# Shaping a minibinder for a ribbon worm NPC2-like protein

A single glutamate is the only charged residue in a site otherwise rich in valines, prolines and aromatic rings. That site lies on our target, the NPC intracellular cholesterol transporter 2-like protein of Lineus longissimus, and we approach it with a helical minibinder of 77 residues.

Target sequence: MKALIPVLLALVAFDSGMSTPFMDCGSQAGKVESVDIATPGGRQGFLVRGEKATLTVVFTSYSQSKTAVGILKGNVSVWVLFTLSNPDACTQGVTCPMSKGTRYTFKTSVNIYQEYPPIRVEFQLQLKDDNYKDIICVRFPSEIM

Starting binder: QNSPHLIPAMYLSMAKRVQKDPELLKAFKKLAEKAQKFVDEKLKKEGKVTAEDVEKFFEKRNKKLGKLYKEIVKEYQ

Structure prediction before any mutation:
């Protein structure tokens, strides 16, 4: 059991520019600097059903991969795949092939369908390289309402 | 009917309903990963997956989960 959860909860201060709290889950060739997910009718970390959420991830790449594919999953006792509107980061703010040490902003969207129940979810976003290995892996909490 | 976006909705709904039943939660955890692999493989090979495909997957492996999946599917119709 990791003790990281108590440390993350200590980040309860409200400050202008605060992003969603997040945890590394196995980034192999990048470092996530911030993550944000929101719907127009909600706020950071609170997603309104029937809306499209914008997902924005800022990271530094240490990879020179020619491809970068996003995969979004949510944990609710089990892992559930959420389909990104465009999973190809190379067309969504990442210049490919990537440059080592370069900061990129991957911006995509995911539909929060009305059929989803209200539920707390822990999202996991991975960005896969040419060999299907994680450039980044980040987990962050959210709630569907 | 081929509605792949409804499959996550079904899993989220099942997860919410089984949280209070430890035996059913344990069964759901065991089968949900396999169900998602089944869906992925079917999408790759056939280009589509239906609610009936997933319903049959659960029915064959756990009667209570299959029944729960049917109930949830009816709620979305």
């Amino acid at each position: 059991m990791k003790a990281l959860i108590p440390v993350l909860l200590a980040l309860v201060a409200f400050d202008s520019g605060m992003s969603t709290p997040f945890m590394d889950c196995g980034s192999q060739a990048g470092k996530v600097e911030s993550v944000d997910i929101a719907t127009p009718g909600g706020r950071q970390g609170f997603l309104v059903r029937g809306e499209k959420a914008t997902l924005t991830v800022v990271f530094t790449s240490y990879s020179q991969s020619k491809t970068a594919v996003g995969i979004l999953k949510g944990n609710v006792s089990v892992w559930v795949l959420f389909t990104l509107s465009n999973p190809d980061a190379c067309t969504q703010g990442v210049t490919c092939p990537m440059s080592k040490g370069t900061r990129y902003t991957f911006k995509t969207s995911v539909n929060i369908y009305q059929e989803y129940p209200p539920i707390r979810v822990e999202f996991q976003l991975q960005l896969k390289d040419d060999n299907y290995k994680d450039i980044i892996c980040v987990r962050f909490p959210s709630e569907i309402m | 009917q081929n509605s792949p976006h409804l499959i996550p909705a079904m899993y989220l709904s099942m997860a919410k309903r089984v949280q209070k039943d430890p035996e059913l939660l344990k069964a759901f955890k065991k089968l949900a990963e396999k169900a998602q692999k089944f869906v992925d493989e079917k999408l790759k090979k056939e280009g589509k997956v239906t609610a009936e495909d997933v319903e049959k997957f659960f029915e064959k492996r756990n009667k209570k989960l299959g029944k729960l999946y049917k109930e949830i599917v009816k709620e979305y119709q």

All structures and outcomes here come from computation, with nothing measured by experiment. Each mutant is made from, and compared with, the best binder so far, which we call the incumbent.

## 1. Mutant Q19S/L25K

Claim: Q19S/L25K and the starting design bind the target about equally. True or false?

Result: True, they are predicted to bind about equally.

Gln19 in binder helix 1 and Leu25 in helix 2 only graze target Ser77. Serine gives up that touch, while lysine keeps it. Elsewhere, binder Lys16 gains target Ile119, as binder Tyr11 and Leu12 lose target Val80 and Val76, respectively. The starting design stays.

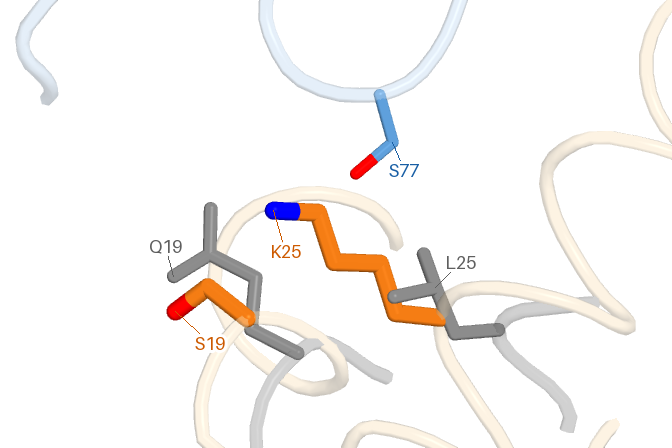
Q19S and L25K near target Ser77, with old side chains in gray, new ones in orange and target residues in blue. Here and below, any dashes link polar atoms that lie close in one sampled model; the text counts only contacts that most of the models share.

## 2. Mutant K16R/K29S

Can you tell me whether K16R/K29S tends to improve or spoil binding?

Result: In the prediction, it seems to do neither.

In helix 1, arginine preserves the hydrogen bond from Lys16 to the backbone of target Pro118 and adds packing against Pro118 and Ile119. In helix 2, serine gives up the packing of Lys29 against target Ser77 and Val78. Gain and loss may cancel, and neither substitution is kept.

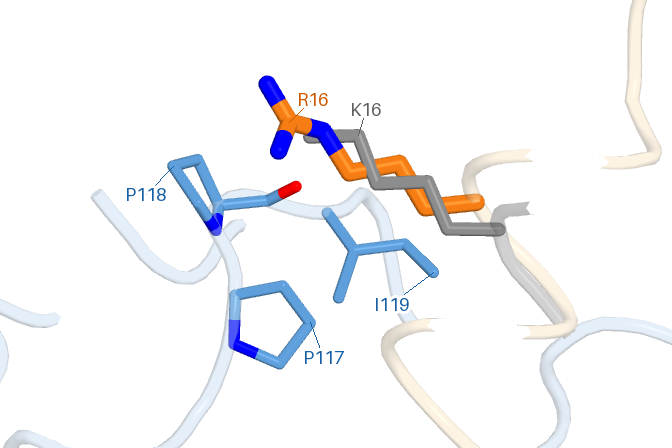
K16R beside target Pro117, Pro118 and Ile119.

## 3. Mutant K16E/K29L

If you try K16E/K29L, what outcome do you anticipate?

Result: A decline in predicted binding.

This mutant cannot be placed reliably on the target. Glutamate cannot donate the hydrogen bond that Lys16 offers the backbone of target Pro118, which is a plausible cause, but Leu29 may share the blame.

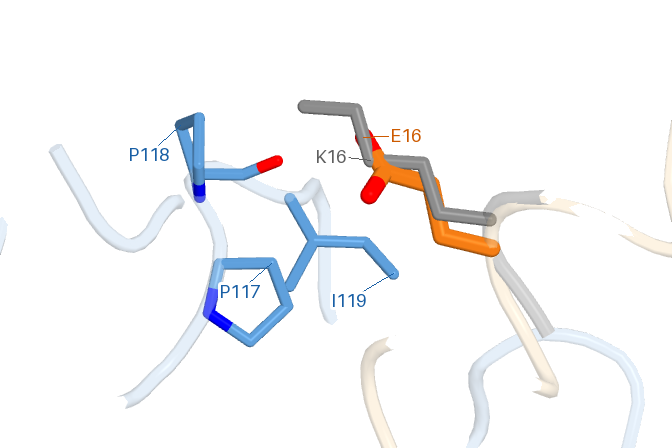
K16E beside target Pro117, Pro118 and Ile119.

## 4. Mutant S13E/L25F

Claim: S13E/L25F and the incumbent bind about equally. True or false?

Result: False; the mutant is predicted to bind worse.

Ser13 in helix 1 lightly touches target Glu115 and Pro117, and binder Leu25 brushes target Ser77. The mutant has no dependable modelled arrangement. Repulsion from Glu115 or crowding by the new ring could be responsible.

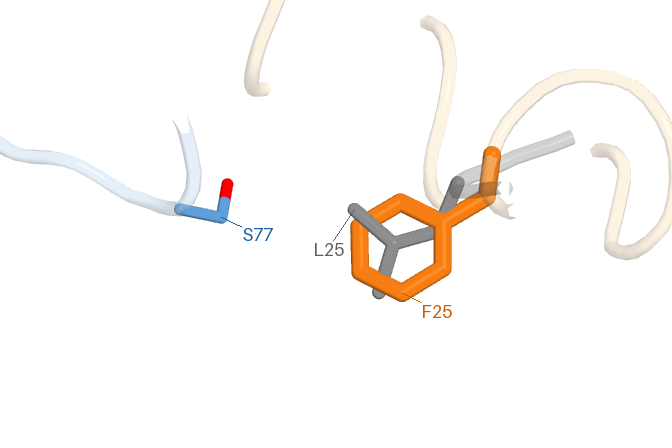
L25F near target Ser77.

## 5. Mutant R17K

Would you say R17K tends to improve or spoil binding?

Result: It seems to do neither, as computed.

Neither arginine nor lysine at this helix 1 position holds a lasting contact with the target, and the positive charge is conserved. Arg17 stays.

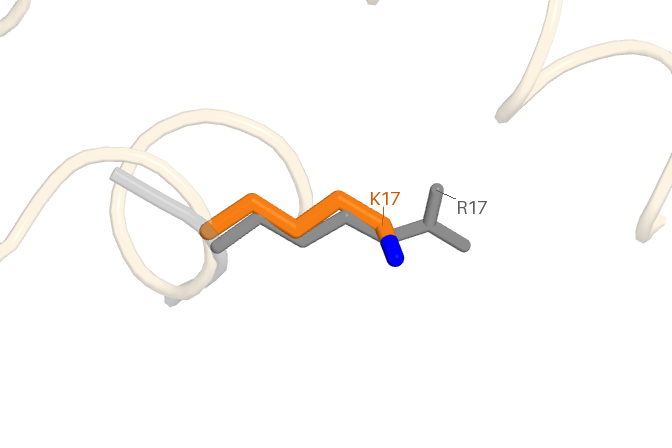
R17K, with no target residue close enough to draw.

## 6. Mutant L6F/Y11F

What do you expect for binding if you try L6F/Y11F?

Result: A large predicted improvement.

In helix 1, Leu6 rests against target Glu115 and Tyr11 against target Val80, yet neither new phenylalanine makes a persistent contact. The gains appear elsewhere: binder His5 meets target Glu115, the backbone of binder Ala15 hydrogen-bonds to target Ser77, and binder Lys16 reaches target Ile119. Binder Leu12 loses target Val76.

The helix may be settling differently, though this pair cannot tell us which substitution matters. Both enter the new incumbent.

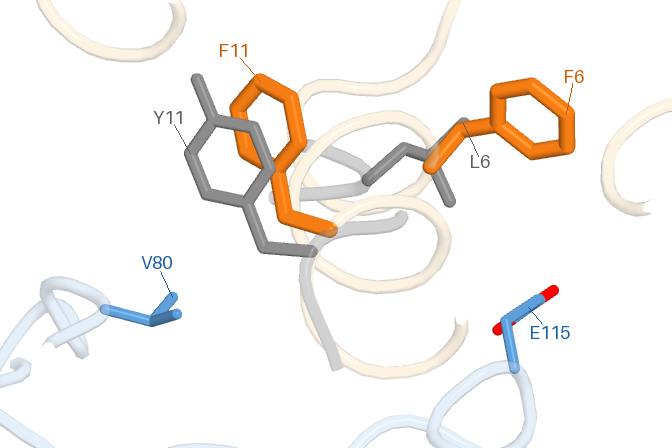
L6F and Y11F with target Val80 and Glu115.

## 7. Mutant L12V

Claim: L12V binds about as well as the incumbent. True or false?

Result: False; its modelled binding is worse.

From helix 1, Leu12 reaches into a hydrophobic cluster of target Val80, Phe82, Tyr116, Pro117 and Ile119. Valine keeps most of these but loses Phe82, probably because it is shorter. Binder His5 also loses target Glu115, while binder Lys16 gains target Pro117.

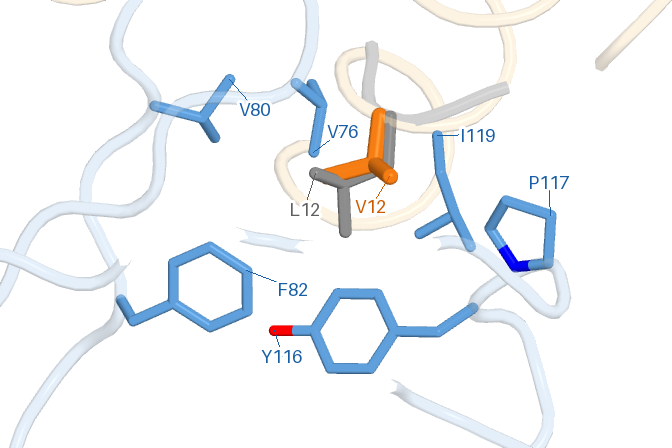
L12V among target Val76, Val80, Phe82, Tyr116, Pro117 and Ile119.

## 8. Mutant K29M

Does K29M tend to improve or spoil binding?

Result: It is predicted to spoil it badly.

Lys29 lies against target Val78, whereas methionine only skims Ser77 and Val78. Farther along helix 2, Gln36 loses its hydrogen bond to the backbone of target Leu81. A charged or polar tip at position 29 may help keep this helix seated.

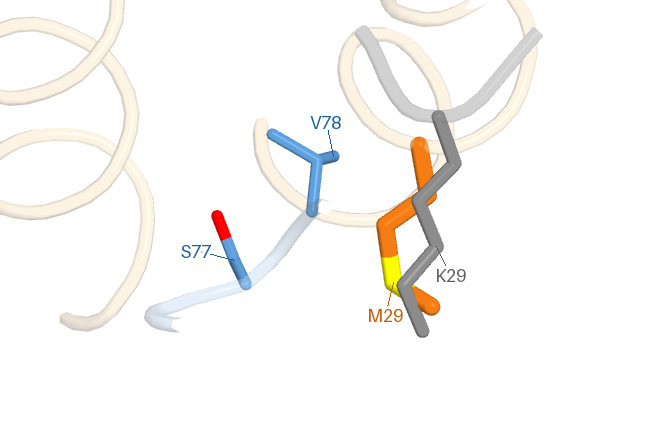
K29M near target Ser77 and Val78.

## 9. Mutant P8K/K29E

If you try P8K/K29E, what do you anticipate?

Result: An improvement in predicted binding.

In the incumbent, Pro8 of helix 1 has no stable hold on the target. Lysine there hydrogen-bonds to the backbone of target Leu81 and lies against Tyr116, supplying reach and a donor that proline lacks. Binder Glu29 keeps the contact with target Val78 despite the reversed charge. The new contacts suggest a role for Lys8, but its effect is not isolated. Both substitutions are carried forward.

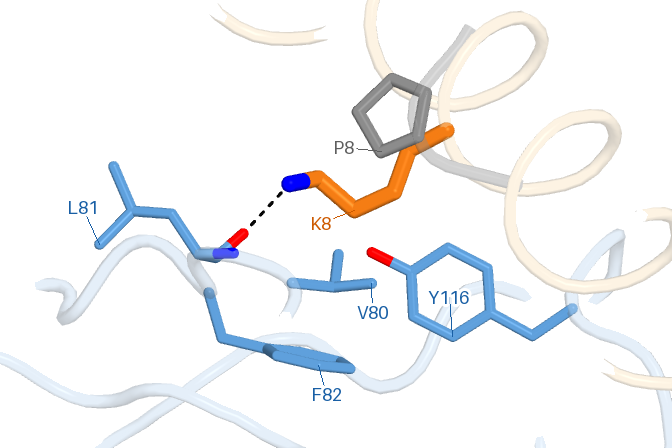
P8K with target Val80, Leu81, Phe82 and Tyr116.

## 10. Mutant L12V/Y76M

Claim: L12V/Y76M and the incumbent bind about equally. True or false?

Result: False; the mutant is computed to bind far worse.

Of the target cluster around Leu12, valine retains only Pro117. In binder helix 4, Tyr76 leans on target Glu115 and hydrogen-bonds to its backbone, while methionine, with no hydroxyl, hardly reaches it. L12V is already unfavorable alone, and losing this bond probably adds to the cost.

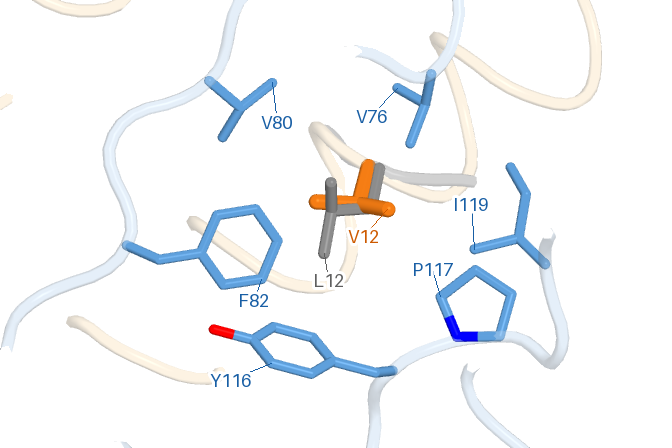
L12V with target Val76, Val80, Phe82, Tyr116, Pro117 and Ile119.

## 11. Mutant F6K/A15Q

Can you tell me whether F6K/A15Q tends to improve or spoil binding?

Result: It tends to spoil predicted binding.

Locally, both helix 1 substitutions add contacts. Lys6 sits against target Glu115, which Phe6 only grazes. Ala15 touches target Val76 and bonds to Ser77; glutamine engages both and also bonds to the Val78 backbone.

However, binder Leu12 loses target Val80, and binder Gln19 and Gln36 lose their bonds to the backbones of target Val76 and Leu81. A larger residue at 15 may wedge the surfaces apart.

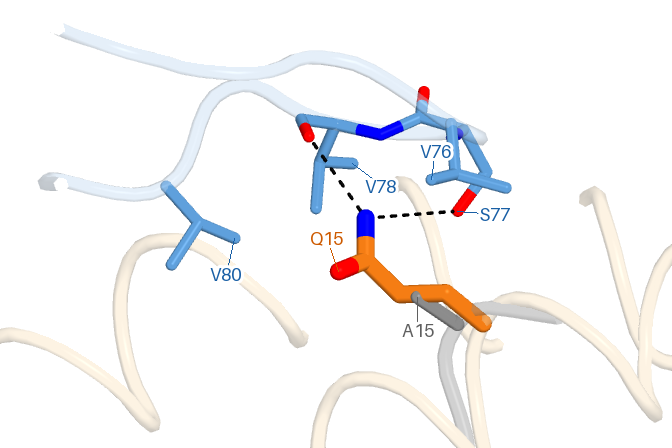
A15Q beside target Val76, Ser77, Val78 and Val80.

## 12. Mutant R17K

What do you anticipate from R17K in the present incumbent?

Result: Essentially no change in predicted binding.

Binder position 17 still stays clear of the target with either side chain, so the substitution is again set aside.

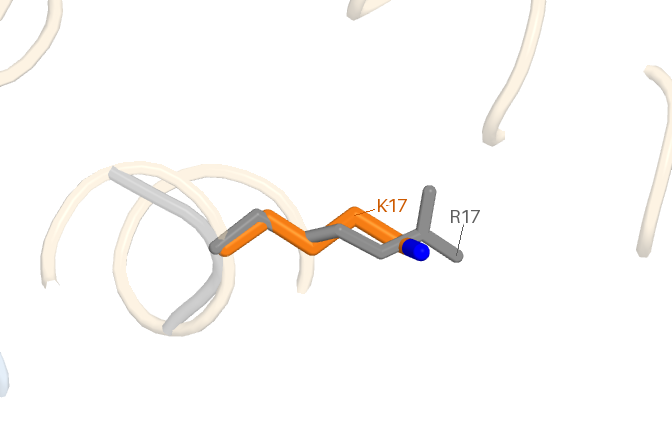
R17K, with no target residue near enough to show.

## 13. Mutant L12I/A15V

Claim: L12I/A15V binds about as well as the incumbent. True or false?

Result: False; it is expected to bind far worse.

Isoleucine loses the contacts of Leu12 with target Val80 and Phe82. Valine at 15 still meets target Val76, but its backbone no longer bonds to target Ser77. Binder Gln19 and Gln36 again lose bonds to the target backbone. Both new side chains branch close to the main chain, which may suit neither the helix nor this close fit.

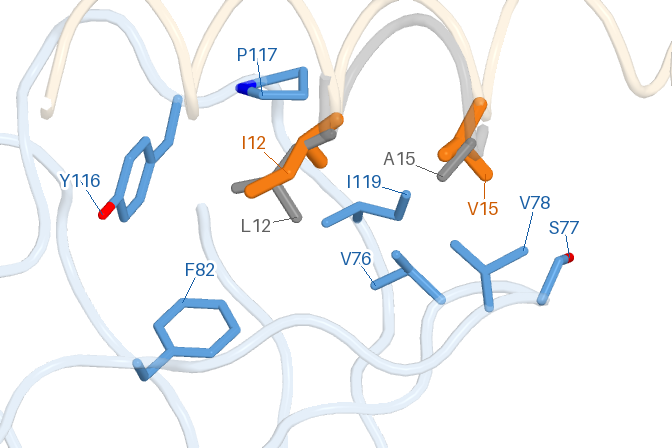
L12I and A15V with target Val76, Ser77, Val78, Phe82, Tyr116, Pro117 and Ile119.

## 14. Mutant F6Q/A9D

Would you say F6Q/A9D tends to improve or spoil binding?

Result: It spoils modelled binding severely.

Ala9 in helix 1 nestles against target Glu115 and Tyr116, while binder Phe6 is marginal. No trustworthy complex emerges for the mutant. Aspartate would put a negative charge beside Glu115, a likely penalty, although Gln6 may contribute.

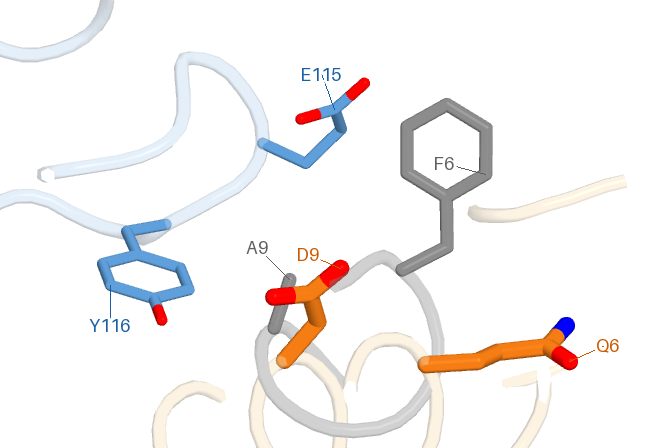
F6Q and A9D near target Glu115 and Tyr116.

## 15. Mutant A9K/A32Q

If you try A9K/A32Q, what outcome do you expect?

Result: A steep predicted decline.

Ala9 faces target Glu115 and Tyr116, and Ala32 in helix 2 faces target Val78. The mutant's placement is too uncertain to read contacts from. Lysine would complement the charge of Glu115, so lack of room at one or both positions is a reasonable guess.

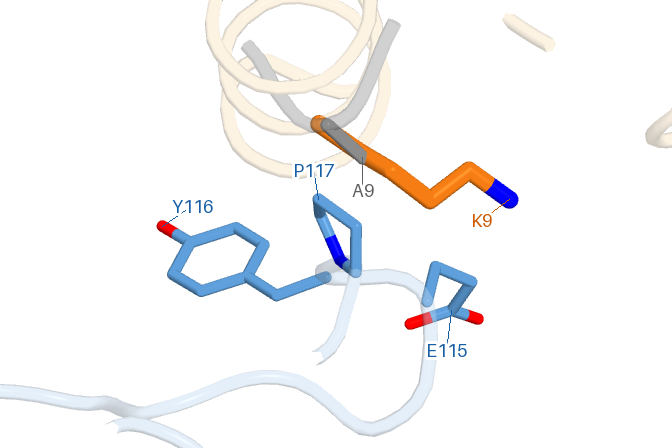
A9K near target Glu115, Tyr116 and Pro117.

## 16. Mutant H5Y/Q36N

Claim: H5Y/Q36N and the incumbent bind about equally. True or false?

Result: False; predicted binding is far worse.

Early in helix 1, tyrosine meets target Tyr113 just as His5 does. In helix 2, Gln36 hydrogen-bonds to the backbones of target Trp79 and Leu81 and covers Val80, whereas asparagine merely brushes Trp79. The same amide on a shorter arm apparently cannot reach the strand, though a cost from Tyr5 is not excluded.

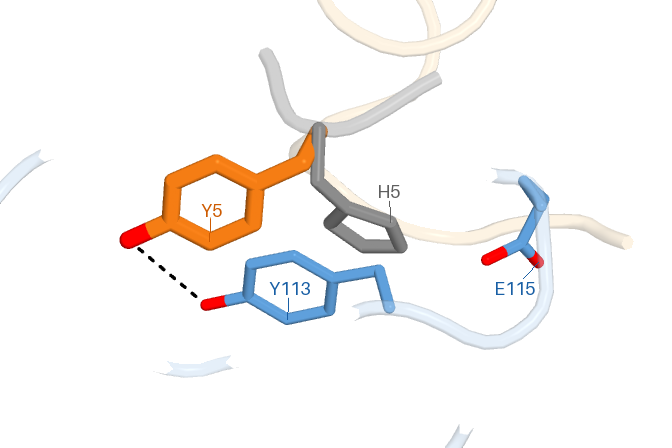
H5Y with target Tyr113 and Glu115.

## 17. Mutant L25Q

Does L25Q tend to improve or spoil binding?

Result: It tends to spoil it, by prediction.

Glutamine in helix 2 makes fuller contact with target Ser77 than Leu25 does, so the contacts do not explain the decline.

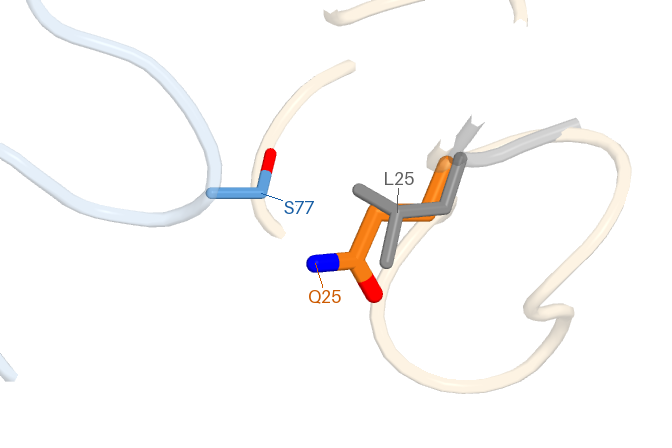
L25Q near target Ser77.

## 18. Mutant F6L

What do you anticipate if you try F6L?

Result: An improvement in computed binding.

Phe6 only skims target Glu115, and the restored leucine settles against it, perhaps because it fits more easily than a rigid ring. The substitution is kept. This suggests that Y11F drives the gain in mutant 6, although the background has since changed. Binder Phe11 now lies against target Val80.

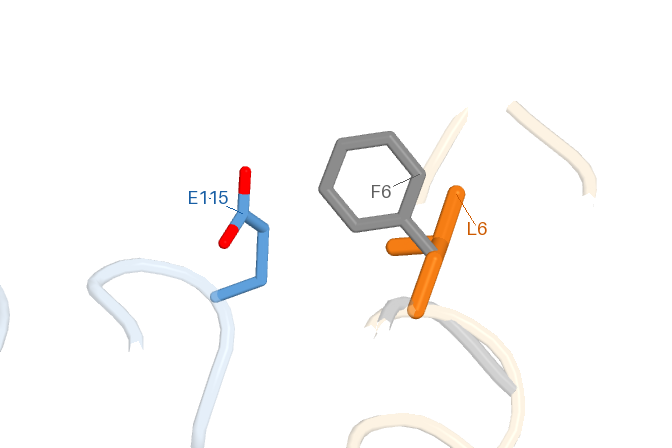
F6L beside target Glu115.

## What this target wants

The best design overall is mutant 18, which differs from the start by P8K/Y11F/K29E. Its interface is modelled with confidence, and it is predicted to bind far better than the starting design.

Final binder: QNSPHLIKAMFLSMAKRVQKDPELLKAFEKLAEKAQKFVDEKLKKEGKVTAEDVEKFFEKRNKKLGKLYKEIVKEYQ

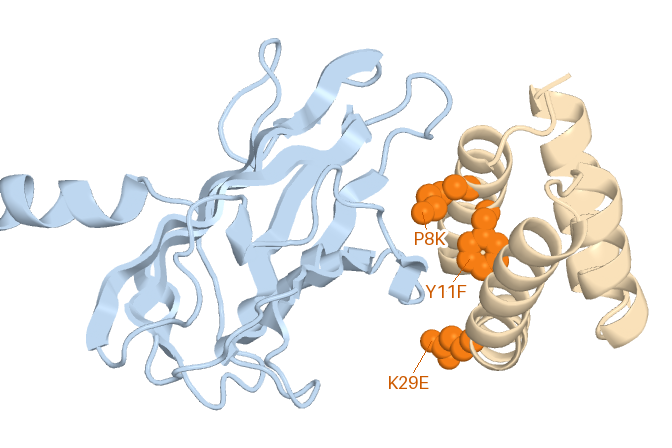
The whole final complex, with the target in pale blue, the binder in pale orange and the side chains of P8K/Y11F/K29E as orange spheres.

The predictions favor a hydrophobic center on binder helix 1, with leucine at 12 reaching target Phe82 and its neighbors, and phenylalanine at 11 by target Val80. Leucine is preferred to phenylalanine at 6. Small alanines at binder positions 9, 15 and 32 appear to allow a close approach, though each is replaced only in paired substitutions.

Around that center, they favor side chains long enough to hydrogen-bond to the target's backbone: binder Lys8 to Leu81, Lys16 (or arginine) to Pro118, Gln19 to Val76, Gln36 to Trp79 and Leu81, and Tyr76 to Glu115. Binder position 29 accommodates lysine or glutamate against target Val78, and position 17 takes arginine or lysine alike.

They disfavor valine at 12, methionine at 29 and glutamine at 25. On the weaker evidence of pairs, they also discourage isoleucine at 12, enlarging those alanines, shortening Gln36, replacing Tyr76 with methionine, and placing acidic residues at 9, 13 or 16, opposite the target loop that carries Glu115.